Side-chain replacements in a minibinder against an Actinomycetes carrier domain-containing protein

The starting design, a 72-residue helical minibinder, had no reliably defined position on its target, a carrier domain-containing protein from Actinomycetes. All complexes were modelled, and the binding outcomes were predicted from them rather than measured.

Starting design: QQEEEEEEIEELIAFLLTLSPRRFERLYEFFARWLRENPSSGGVSGLERSILRAFLEAIEEILEEREREELQ

Target: MTRTDVPVAVREEFVSRGHPLSPSQDDVDLISLGVNSVTLIQVLSALEDVFGIDFDMERLFSAPVTVARLETEIARGTALA

Each variant was made from, and compared with, the best design so far, called the template. Residues belong to the binder unless marked as the target's.

The first variant combined L27Y in helix 2 with A54Q and F55L in helix 3, where no earlier contacts could be assigned. Binding was expected to be far stronger, and it became the template. Y27 lay against target I41, E48 and M57 and hydrogen-bonded to target E48 and the S45 backbone. Q54 and L55 made no lasting contact, so tyrosine's ring and hydroxyl plausibly anchored the pose, although L27Y was not tested alone.

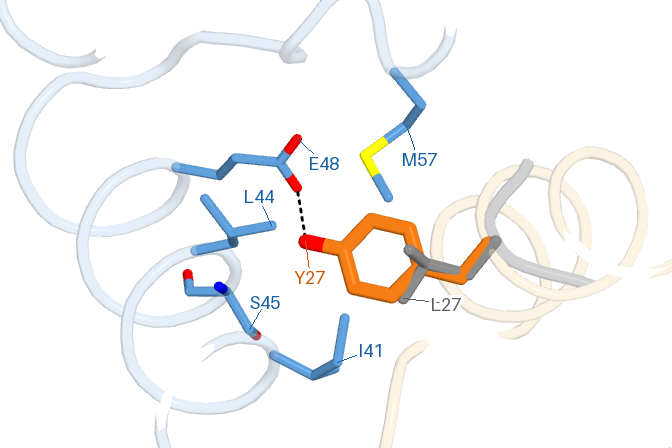
L27Y beside target I41, S45, E48 and M57, with the old side chain gray, the new one orange and target residues blue. In every panel, a dashed line is a polar contact in that particular model; the text goes by what most predictions agree on, which may be fewer bonds.

F24L and E61A replaced residues without stable target contacts. This variant was predicted to bind more strongly and was carried forward. Neither new residue engaged the target, but F31 reached target M57 while E8 left target S37, suggesting an indirect adjustment of the fit.

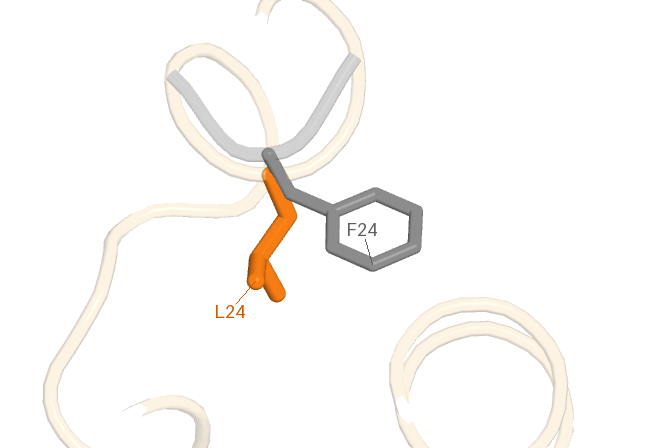
F24L, with no target residue near enough to be drawn.

R26Y and F30Y replaced an arginine salt-bridged to target E48 and D54 and a phenylalanine resting on target M57, E58 and F61. Carrying both, the binder was predicted to attach far less firmly. Y26 touched only target M57, and Y30 only target F61. Lost charge pairing and reduced packing may both have mattered.

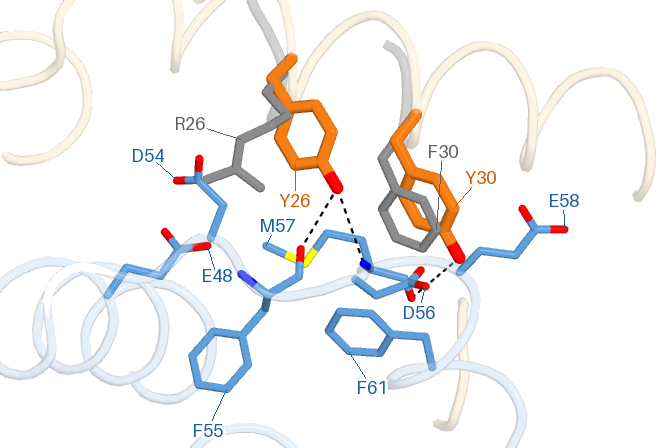
R26Y and F30Y beside target E48, D54, M57, E58 and F61.

E8I, A14V, S45P and L47G came together. E8 had grazed target N36 and V38, A14 had no partner, and binder S45 and L47 had rested on target F61. The modelled result was a large loss of binding. None of the new residues held a contact, and proline and glycine may also have destabilized helix 3.

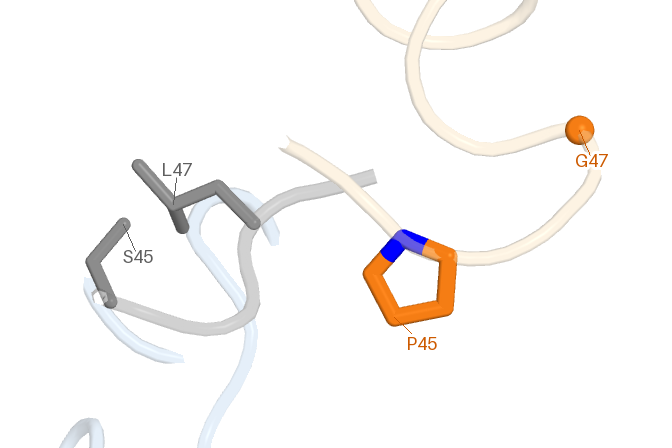
S45P and L47G, with the template overlaid on the new pose and no target residue within drawing range.

R26V removed the arginine paired with target E48 and D54, while G46M replaced a glycine skimming target I31. The variant was a weaker predicted hit. M46 nestled among target I31, L40, F61 and V65, but V26 found no partner, suggesting that the added packing could not offset the missing salt bridges.

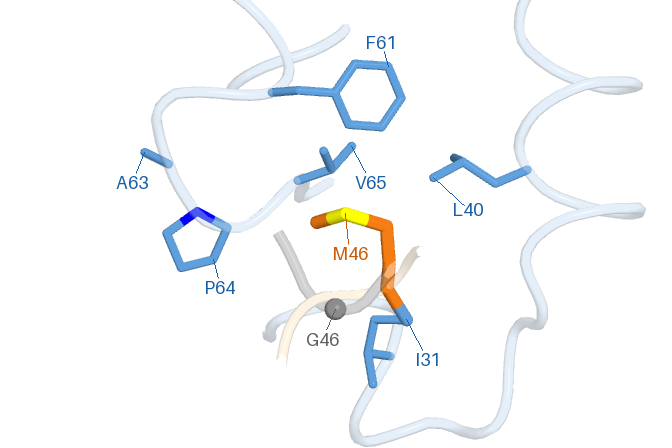
G46M beside target I31, L40, F61 and V65.

R22K, F31E and V44I altered, respectively, a salt bridge to target D54, packing on target I41, M57 and F61, and a glancing contact with target S62 to P64. Introducing them greatly decreased computed affinity. K22 kept the bridge, I44 lost contact and E31 merely brushed target I41. A carboxylate probably suited this nonpolar surface poorly.

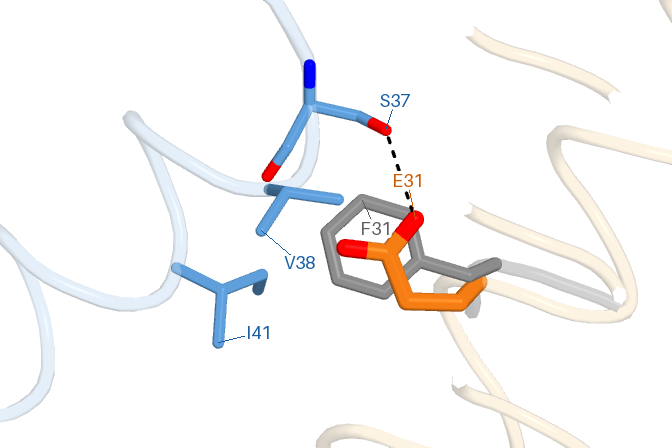
F31E near target S37, V38 and I41, with the template overlaid on the new pose.

F15H, R26W, V44F and L47N were combined. F15 had covered target I41, Q42 and S45, R26 had bridged target E48 and D54, V44 had skimmed target S62 to P64, and L47 had met target F61. Far weaker binding was expected. No dependable pose emerged, so contacts could not identify the cause.

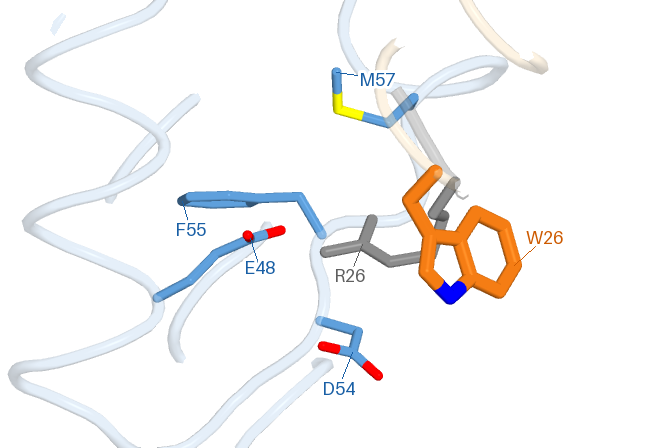
R26W near target E48, D54, F55 and M57, with the variant overlaid on the template's pose.

In the variant with E11Q, G43E, L47A and I51T, the former E11 had grazed target Q42, G43 had been free, and L47 and I51 had leaned on target F61 and S37, respectively. It was predicted to bind more weakly. A47 lost contact and T51 only brushed target V38, plausibly because the shorter side chains filled the interface less well.

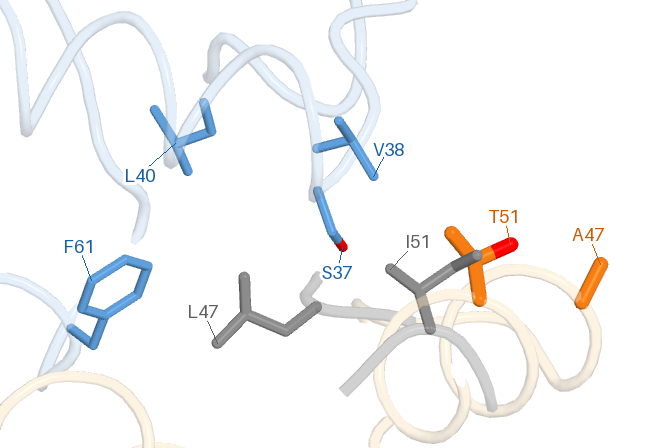
I51T and L47A beside target S37, V38, L40 and F61.

E8I, G46P, L47G and I51V changed the same two packing residues, along with E8 near target V38 and G46 near target I31. So altered, the binder was expected to attach less firmly. Of the new residues, only V51 touched the target, lightly at V38. Lost packing on target F61 and a disturbed helix were both possible causes.

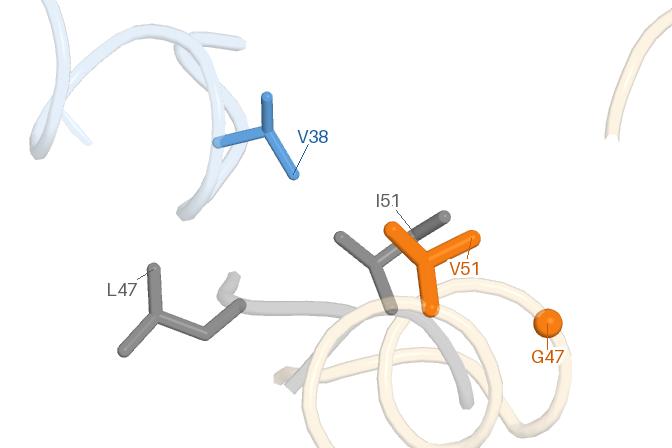
I51V and L47G near target V38, with the template overlaid on the new pose.

R23E accompanied L47F and I51V at those packing positions. R23 had hydrogen-bonded to target S45 and formed salt bridges with target E48 and D49. The prediction was a large loss of binding. Although F47 spread across target S37, I41 and F61, E23 now faced the two acids, making repulsion a likely cause.

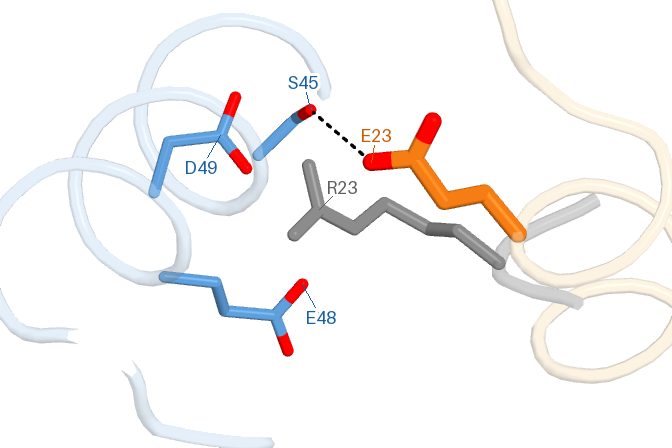
R23E beside target S45, E48 and D49.

L12W, F15Y, R26Y and L55W replaced residues that had engaged, respectively, target V38, the I41 to S45 surface, the E48 and D54 pair, and I41. The variant was a far weaker predicted hit. Its placement was uncertain, leaving crowding and lost charge pairing as conjectures.

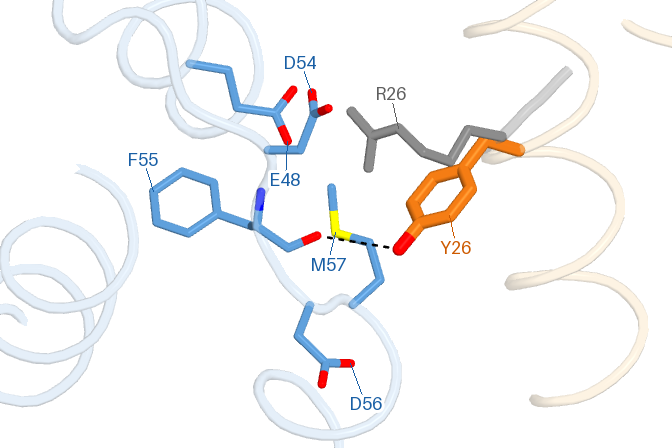
R26Y beside target E48, D54, F55 and M57.

F30K and R33I removed the ring on target M57, E58 and F61 and a salt bridge to target E58. Together they sharply decreased predicted affinity. K30 paired with target E48 and D54, but I33 made no contact and R22 lost target D54. The lysine may have competed for acids already served by arginines.

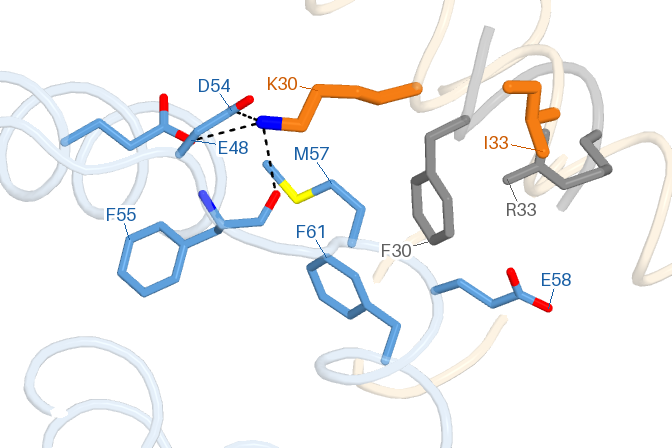
F30K and R33I beside target E48, D54, M57, E58 and F61.

Q2S and E8I changed one residue away from the interface and one skirting target N36 and V38. Binding was expected to be about on par with the template, which was retained. I8 settled against target V38, a contact that apparently added little.

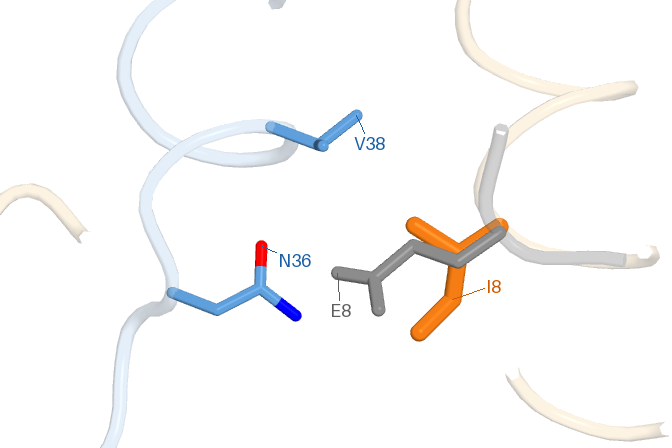
E8I beside target N36 and V38.

F15H, R23Y and F30W replaced the ring on target I41, Q42 and S45, the arginine on target E48 and D49, and the ring on target M57, E58 and F61. This binder was modelled as binding far more weakly. W30 kept its predecessor's partners, but H15 lost target I41 and Y23 could form no salt bridges, either of which could have contributed.

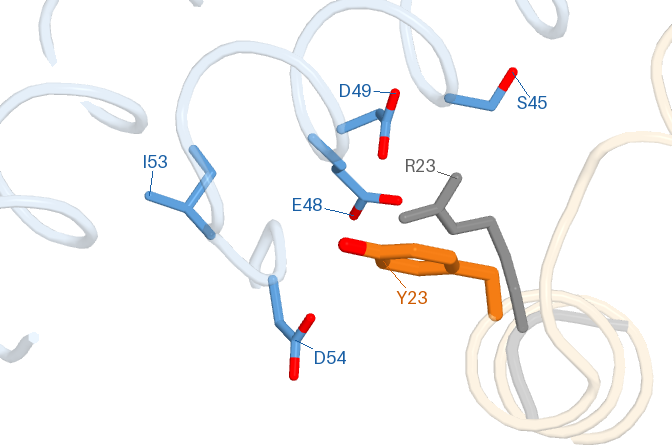
R23Y beside target S45, E48, D49 and D54.

E11Q, E48M, L55Y and E57A were made together. E11 had grazed target Q42, the backbone of binder E48 had hydrogen-bonded to target S37, L55 had met target I41, and E57 had been free. With these replacements, the binder was predicted to attach more firmly and became the template. Q11 reached target V38, M48 lay on target F61, and Y55 packed against target S37 and I41 while hydrogen-bonding to their backbones. Broader packing and less negative charge facing an acidic target may both have helped.

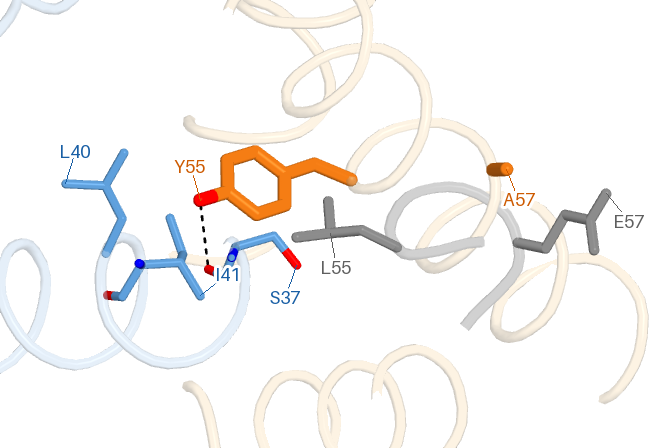
L55Y and E57A with target S37, L40 and I41.

L12V and R23K altered a leucine lightly touching target S37, V38 and I41 and the arginine holding target S45, E48 and D49. The computed result was a large loss of binding. Yet K23 kept those interactions and V12 met target V38. F31 and L52 did lose target M57 and F61, respectively, but the contacts did not readily explain so large an effect.

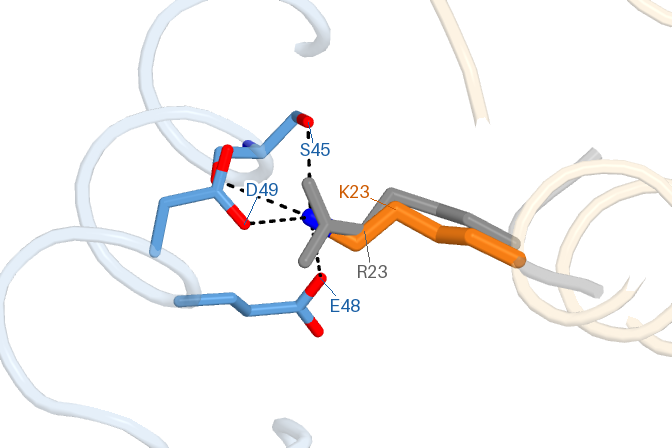
R23K beside target S45, E48 and D49.

L16F and I51V replaced a leucine without a stable partner and an isoleucine on target I31 and S37. The variant was a stronger predicted hit and became the template. F16 reached target I41, V51 kept both partners, and W34 gained a hydrogen bond to the target F61 backbone. The added ring plausibly helped, although its effect was not isolated.

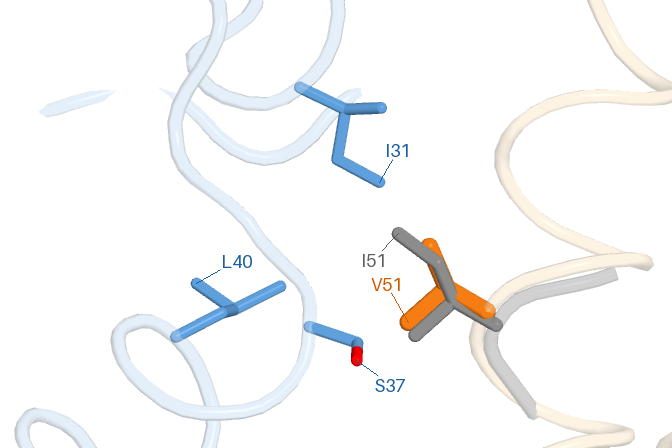
I51V beside target I31, S37 and L40.

F30L, M48R and Y55N replaced the ring on target M57, E58 and F61, the methionine on target F61, and the tyrosine on target S37 and I41. Introducing them greatly decreased predicted affinity. R48 hydrogen-bonded to the target backbone at F61 and A63, but L30 retained only target M57 and N55 scarcely reached the target. Losing both rings probably outweighed the gains.

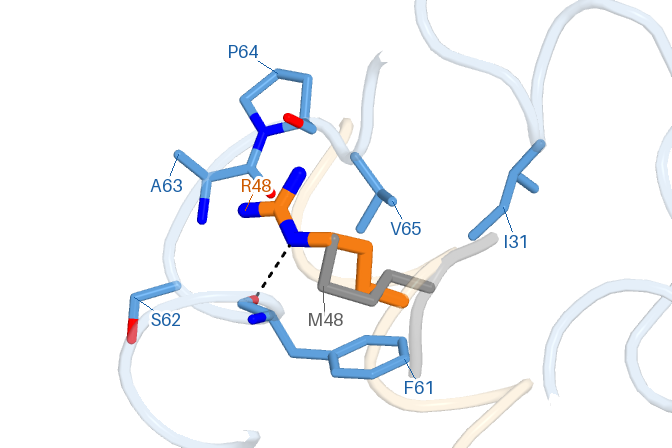
M48R beside target I31, F61, A63 and P64.

The best design overall carried E11Q, L16F, F24L, L27Y, E48M, I51V, A54Q, F55Y, E57A and E61A. It had a confidently modelled interface and was predicted to bind far more strongly than the starting design.

Final design: QQEEEEEEIEQLIAFFLTLSPRRLERYYEFFARWLRENPSSGGVSGLMRSVLRQYLAAIEAILEEREREELQ

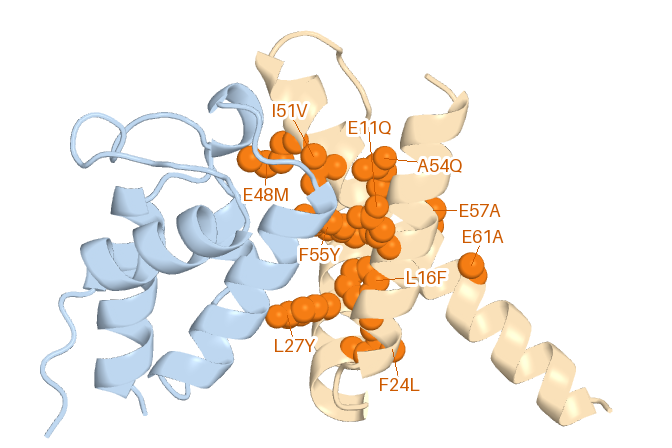
The final complex, with the target pale blue, the binder pale orange and side chains differing from the start as orange spheres.

The predictions favored a binder that met the target's acids with positive charge and its nonpolar surface with rings. In helix 2, arginines at 22, 23, 26 and 33 served target E48, D49, D54 and E58, while Y27, F30 and F31 gathered around target M57. F15, F16, Y27 and Y55 covered target I41, with the tyrosines adding hydrogen bonds. Nonpolar side chains at 47, 48, 51 and 52 suited target I31 and F61.

The predictions disfavored acids at 23 or 31, loss of arginine at 23 or 26, departures from phenylalanine at 15 or 30, small or polar residues at 47, and proline early in helix 3. These preferences were inferred from combined replacements, and new contacts generally did not rescue predicted binding when established salt bridges or aromatic packing were given up.